Editing a nanobody against a DUF2829 domain-containing protein

The starting design is a 122-residue nanobody (VHH), modelled against the edge and face of a small strand-and-loop surface on a DUF2829 domain-containing protein from Hyphomicrobiales. All structures and binding effects described here come from prediction, not from measurement.

Target sequence: MITSHEAIKAVREGHRIARSGWNGKGMYVYRYDVEGFKPVLVICTASGAHQMGWVFSQDDIFSDDWEIIQ

Starting nanobody: QVQLQESGGGLVQAGGSLRLSCAASGNISSIYGMGWYRQAPGKEREFVASIESSGSTNYADSVKGRFTISRDNAKNTVYLQMNSLKPEDTAVYYCAVLAYLRGAGGGPRLYWGQGTQVTVSS

Modelled complex:
Amino acid sequence: MITSHEAIKAVREGHRIARSGWNGKGMYVYRYDVEGFKPVLVICTASGAHQMGWVFSQDDIFSDDWEIIQ
Amino acid sequence: QVQLQESGGGLVQAGGSLRLSCAASGNISSIYGMGWYRQAPGKEREFVASIESSGSTNYADSVKGRFTISRDNAKNTVYLQMNSLKPEDTAVYYCAVLAYLRGAGGGPRLYWGQGTQVTVSS
């Protein structure tokens, strides 16, 4: 488990991140890049849907239960 | 599905102006952002300008200060105002949307319009 600081660094570097405390199994956040747009965070939800423009909540920022998934 | 309708292309003299429009319809709530790309004969398609749903914009260096992207949220339409046009701006201009469409396979990606020709004569 890692801090939110370490998780932010990891996702900026192209790793998938998740919190162990999340309810939905298989949820993760990743960085997506396409020419012409700023990098965007995307959450893949438990249902497999991708939601672009994901942001860290207050709880996410102050949690240390982050994991690097891939 | 999302459908894109481009308009506003044509022939214009160097130094002139054109305004391109791209109207999106269908599953518009899935759109994260819209942009313009162009392809000149014998060249690869290149980025021109983009606008995100947040209002954030980005421009290729070659068009900064001459082109302006804007959006009319009520019409789900983006515009590209092209001023001080040069012969080097001659290309087919493509509207694209960055979106996630459930059931289309894979994750987020760009979806493309048909293109509109812009020709700048000297």

Residues are numbered sequentially along each chain, not by an antibody scheme.

The nanobody's framework and CDR2 hold the target loop running from V34 to K38. Binder Y37 hydrogen-bonds to the backbone of target E35, binder S50 and N58 to the backbone of target G36, and binder S56 to target K38. Binder F47 lies against target E35 and G36, while binder S50 and E52 rest on target F37.

From CDR1, binder Y32 covers target V40, M52 and G53. In CDR3, L98 meets target V34, F37 and M52, L110 meets target V34, and Y100 and R102 reach target A49, with Y100 also on H50. Binder P108 sits against target Y32, V42, H50 and M52, and its backbone hydrogen-bonds to that tyrosine.

Each round edits the baseline, the best design so far, and is compared with it.

1. Q: What does S30→T in the binder's CDR1 do? A: Computed binding goes down sharply. The serine only grazes target M52, and with threonine the complex cannot be placed reliably. The extra methyl, branching close to the backbone, may disturb the loop, but so faint an original contact does not explain the size of the drop. Serine stays.

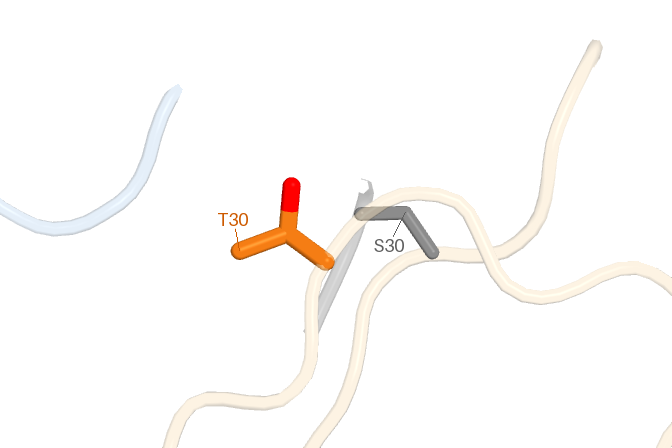
S30→T, with the old side chain in gray and the new in orange; target residues, blue in these close-ups, are too distant to appear here. In every panel, a dashed line is a polar contact in that particular model; the text goes by what most predictions agree on, which may be fewer bonds.

2. Q: How does the binder fare with L110→T in CDR3? A: It is a far poorer predicted binder. Leucine rests on target V34, one nonpolar side chain against another, whereas the threonine variant yields no dependable pose. Being shorter and partly polar, threonine probably covers the valine less well. The edit is dropped.

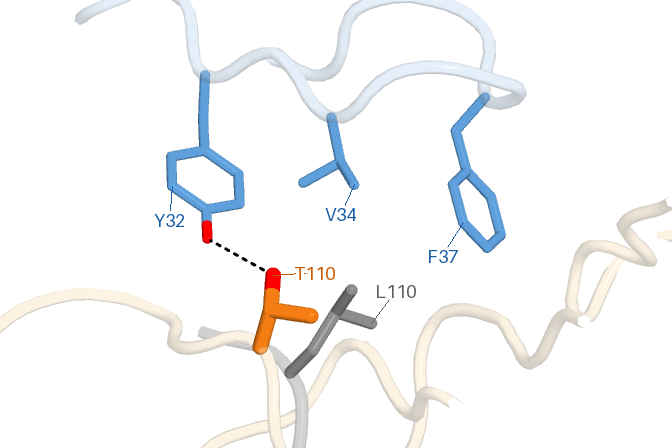
L110→T with target Y32, V34 and F37.

3. Q: What follows from E52→A in the binder's CDR2? A: The edit is predicted to weaken binding greatly. Glutamate lies against target F37, presumably using the nonpolar stem of its side chain, most of which alanine lacks. With no trustworthy model of the new complex, it is unclear whether that contact, the charge or the loop's shape matters. Glutamate is kept.

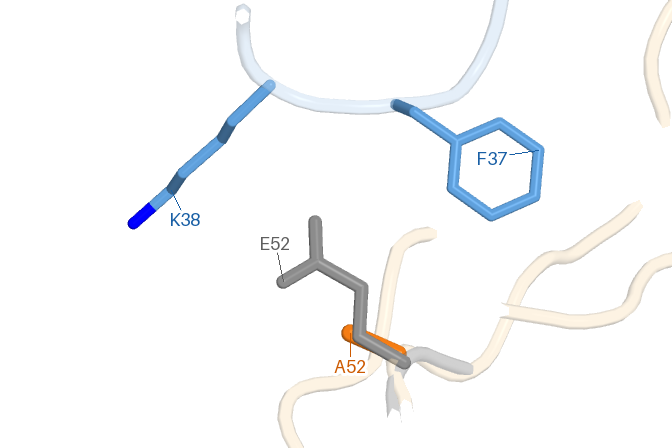
E52→A beside target F37 and K38.

4. Q: What is the effect of L98→R in the binder's CDR3? A: The variant underperforms badly in silico. Leucine sits among target V34, F37 and M52, a hydrophobic cluster, and with arginine the binding arrangement becomes uncertain. A long, charged side chain would likely be costly to bury among these residues. The baseline is unchanged.

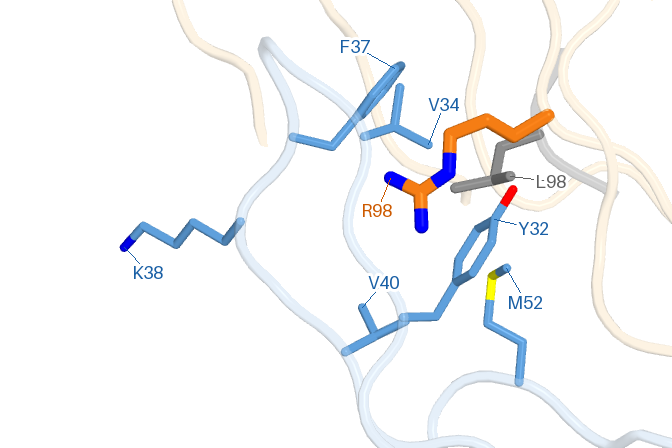
L98→R among target Y32, V34, F37, K38, V40 and M52.

5. Q: What happens with S30→Q in the binder's CDR1? A: Computed binding goes up. Where serine hardly reaches target M52, glutamine packs against target Q51 and M52 and hydrogen-bonds to the M52 backbone. Unlike serine or threonine, it seems long enough to bring a polar group to this strand. The bond from binder S56 to target K38 is lost, but the Q30 design still becomes the baseline.

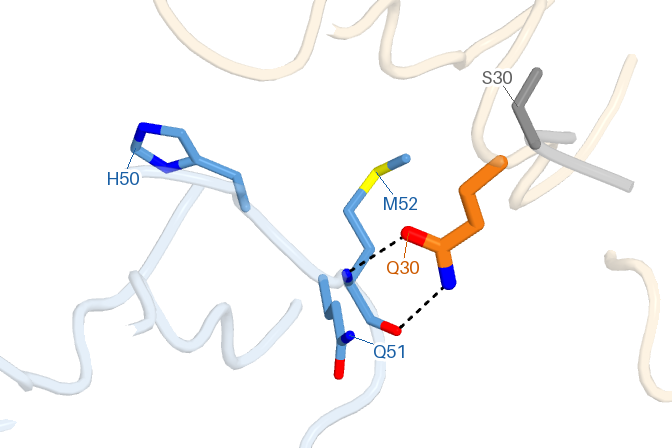
S30→Q next to target H50, Q51 and M52.

6. Q: Where does Y32→F in CDR1 leave the binder? A: It is far inferior by the score. Tyrosine covers target V40, M52 and G53, and removing just its hydroxyl leaves no convincing pose. That hydroxyl has no identified hydrogen bond to the target, so the contacts do not account for the result. Tyrosine stays.

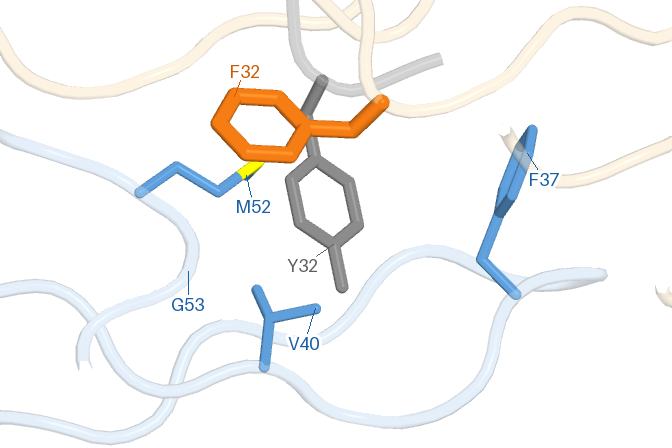
Y32→F with target F37, V40, M52 and G53.

7. Q: How does Y32→Q, at the same binder position, compare? A: It is predicted to weaken binding by a wide margin. Glutamine gives up the ring's contacts with target V40, M52 and G53 and merely brushes target K38. The pose shifts: binder Y37 now presses on target V34 and F37, and binder S50 on target G36, but binder Q30 loses its hold on target Q51 and M52. The added loop contacts apparently cannot make up for these losses, and the edit is discarded.

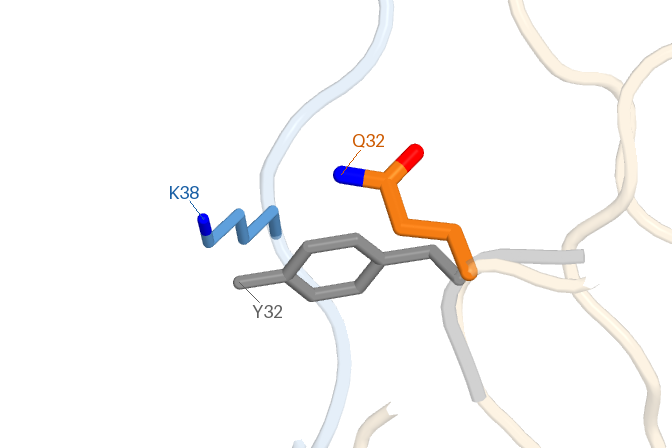
Y32→Q near target K38, with the old binder laid onto the new pose.

8. Q: What comes of Y100→I in the binder's CDR3? A: The result is a better predicted binder. Tyrosine lies on target A49 and H50, while isoleucine contacts target H50, Q51 and M52. A compact aliphatic side chain plausibly fits this strand more closely, reaching the nonpolar methionine. Binder L98 also gains contact with target Y32, although binder P108 loses its hydrogen bond to that residue and its packing on target H50. I100 joins Q30 in the baseline.

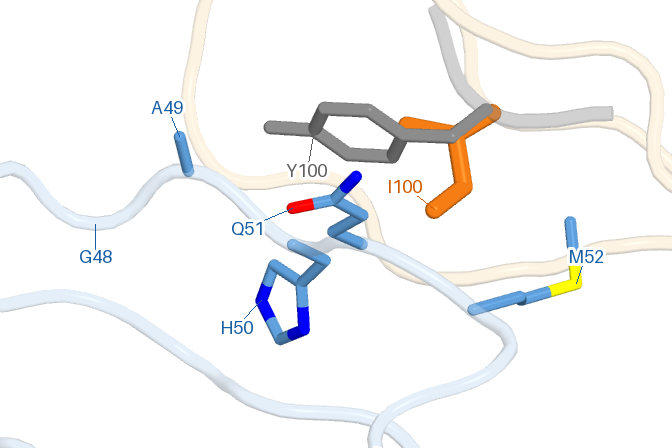
Y100→I along target G48, A49, H50, Q51 and M52.

9. Q: What does G107→A do in the binder's CDR3? A: Computed binding stays about level. Glycine skims target Y30 and H50, and alanine's methyl makes firmer contact with the histidine. Binder P108 recovers its hydrogen bond to target Y32 and its contact with target H50. These additions bring no clear benefit, so glycine remains.

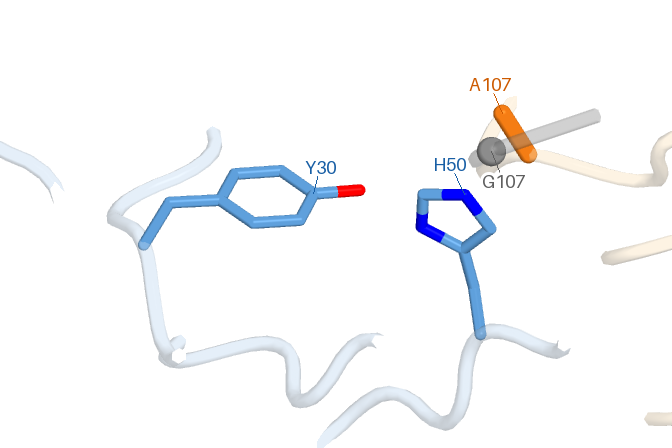
G107→A beside target Y30 and H50.

10. Q: And G107→F, at the same place in the binder? A: It performs much like the baseline in silico. The phenyl ring lies against target Y30, Y32 and H50, far more surface than glycine covers, and binder P108 regains the same contacts as with alanine. The position evidently has room for a small or large side chain but seems to reward neither. The edit is not kept.

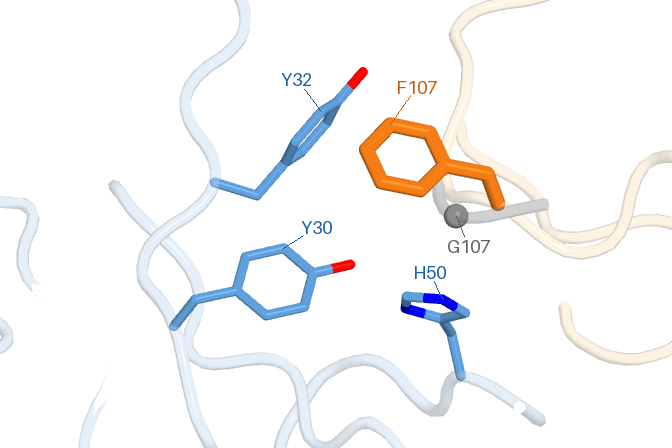
G107→F with target Y30, Y32 and H50.

11. Q: What is the outcome of Y32→S in the binder's CDR1? A: Computed binding goes down. In this baseline the tyrosine covers target V40 and M52, and serine reaches only M52. Binder Q30 loses target Q51 and binder L98 loses target M52, while binder E52 gains a hydrogen bond to the backbone of target K38. Thinner packing is a likely cause, but size cannot be everything, since phenylalanine fell further against the earlier baseline. Tyrosine is retained.

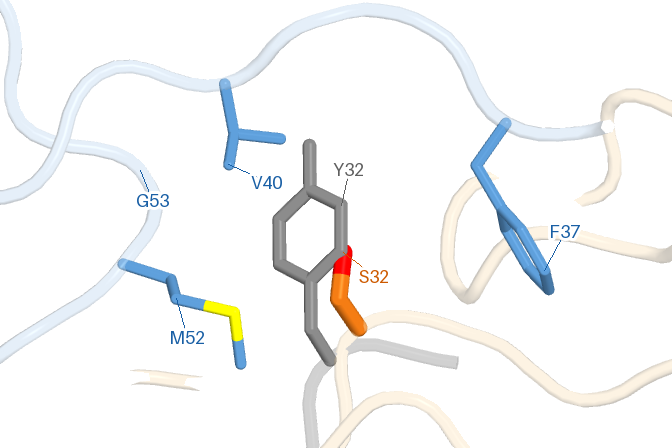
Y32→S facing target F37, V40, M52 and G53.

12. Q: How does the binder respond to Y32→W in CDR1 together with N58→M in CDR2? A: The pair outperforms the baseline in silico. Tryptophan keeps the tyrosine's contacts with target V40 and M52 and extends to G53. Asparagine by now only grazes target G36, whereas methionine lies on both G36 and F37; binder E52 comes away from F37. Both new side chains offer more nonpolar surface, which may suit these patches, but neither is tested alone, so the credit cannot be divided. Both enter the baseline.

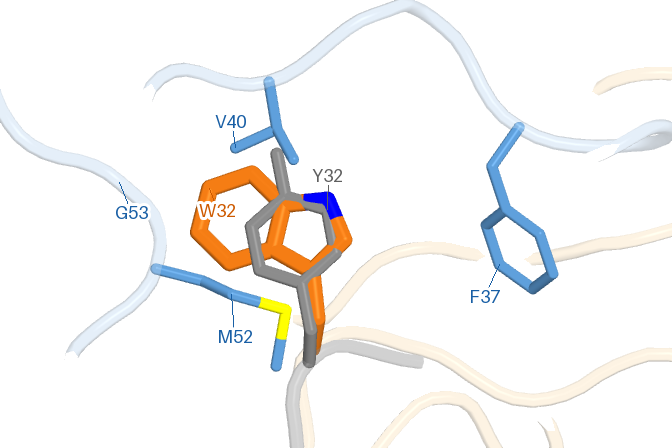
Y32→W with target F37, V40, M52 and G53.

13. Q: What does G33→I in the binder's CDR1 bring? A: It makes a much poorer predicted binder. Glycine scarcely meets target F37, and isoleucine packs against it. Binder F47 and L110 also pick up target F37, and binder M58 reaches target K38, but binder F47 loses target E35 and binder L98 loses target V34. The added bulk seems to change how the target loop is seated, so new contacts need not mean a better fit. Glycine stays.

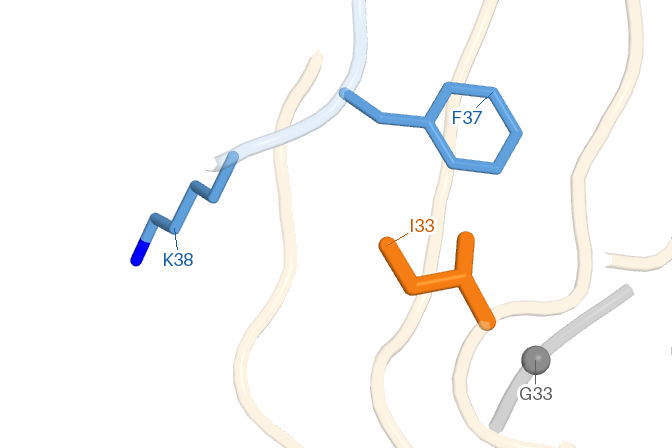
G33→I next to target F37 and K38.

14. Q: What happens with G106→L in the binder's CDR3? A: Predicted binding is essentially unchanged. Leucine, like glycine, only brushes target H50, so its nonpolar surface finds little to cover. A new hydrogen bond between the backbones of binder G105 and target G48 makes no evident difference. The baseline stands.

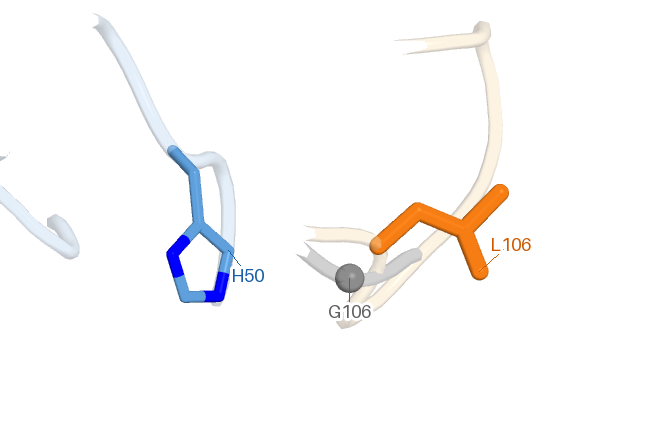
G106→L near target H50.

15. Q: How about G106→R, at the same binder position? A: The variant is about equal by the score. Arginine makes only glancing contact with target G48 and H50, little more than glycine does. Since both a hydrophobic and a charged residue are tolerated, this position probably faces mostly solvent. Glycine is kept.

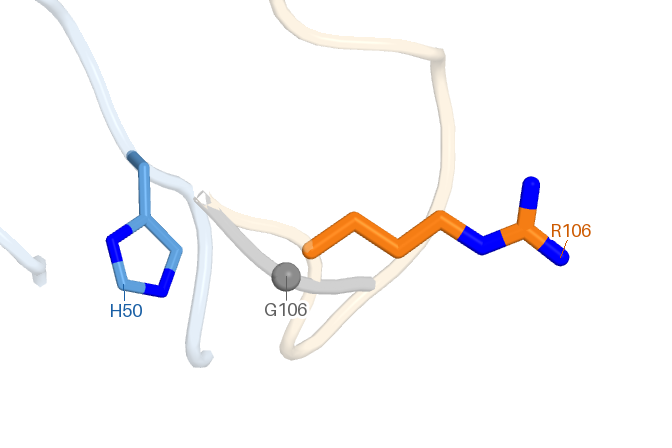
G106→R near target H50.

16. Q: What results from pairing S50→N in the binder's CDR2 with L98→F in CDR3? A: Together they are predicted to weaken binding. Asparagine preserves serine's hydrogen bond to the backbone of target G36 and its contact with target F37. Phenylalanine keeps leucine's contacts with target Y32, V34, F37 and M52 and adds V40. Binder E52 returns to target F37 and binder P108 bonds again to target Y32, but binder Q30 loses target Q51. Crowding is possible, though the contacts do not settle the cause and neither edit can be blamed alone. Both are dropped.

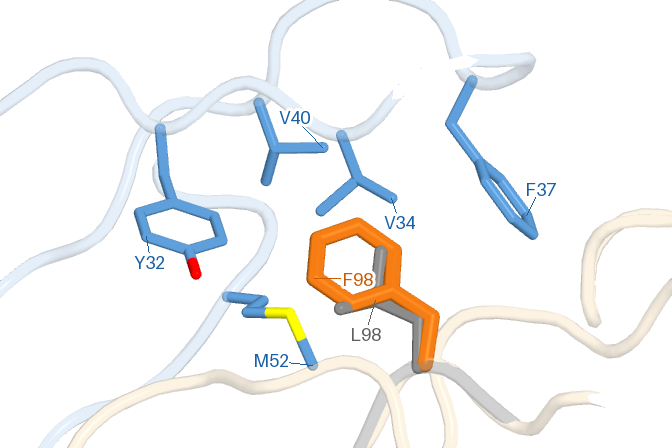
L98→F among target Y32, V34, F37, V40 and M52.

17. Q: What does L98→I alone do in the binder's CDR3? A: The design is inferior by the score. Isoleucine touches the same target residues as leucine: Y32, V34, F37 and M52. Binder E52 gains a hydrogen bond to the backbone of target K38, but binder Q30 loses target Q51 and binder F47 loses target E35. Moving the branch nearer the backbone may alter the seating of the whole interface, suggesting that shape matters here as well as hydrophobicity. Leucine stays.

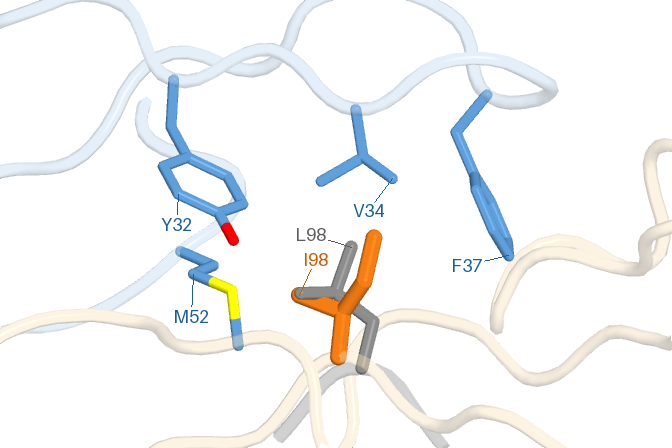
L98→I among target Y32, V34, F37 and M52.

The best design overall comes from round 12 and carries S30→Q, Y32→W, N58→M and Y100→I. It is a far better predicted binder than the start, and its interface is modelled with confidence, including the original hydrogen bond from binder S56 to target K38.

Final nanobody: QVQLQESGGGLVQAGGSLRLSCAASGNISQIWGMGWYRQAPGKEREFVASIESSGSTMYADSVKGRFTISRDNAKNTVYLQMNSLKPEDTAVYYCAVLAILRGAGGGPRLYWGQGTQVTVSS

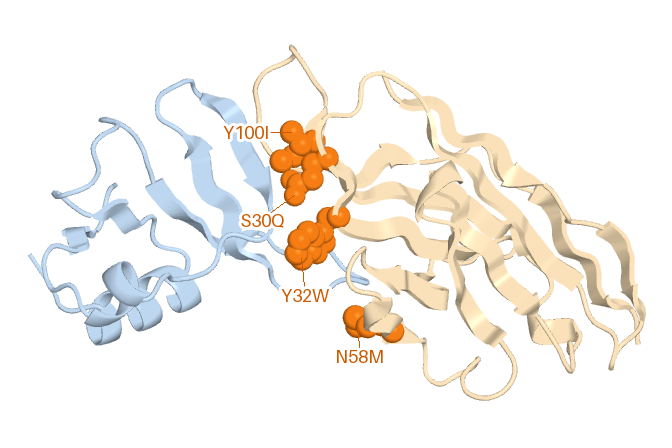
The whole final complex, with the target in pale blue, the binder in pale orange and the side chains that differ from the start as orange spheres.

On this target, the predictions favor close nonpolar packing over V34, F37, V40 and M52. The binder supplies it with leucine at 98 and 110, isoleucine at 100 and tryptophan at 32, the last supported only together with methionine at 58. Binder P108 also covers target Y32, V42 and M52, and binder F47 rests on the loop.

Around that core, the predictions favor polar side chains that reach the target's backbone: binder Q30 to target M52, binder Y37 to target E35 and binder S50 to target G36. They also favor keeping glycine at binder position 33 and glutamate at 52, although the glutamate's role is unexplained.

The binder changes to avoid, by these predictions, are arginine or isoleucine at 98, threonine at 30 or 110, alanine at 52, isoleucine at 33, phenylalanine, glutamine or serine at 32, and N50 combined with F98. Binder positions 106 and 107 accept varied side chains with no expected gain in binding.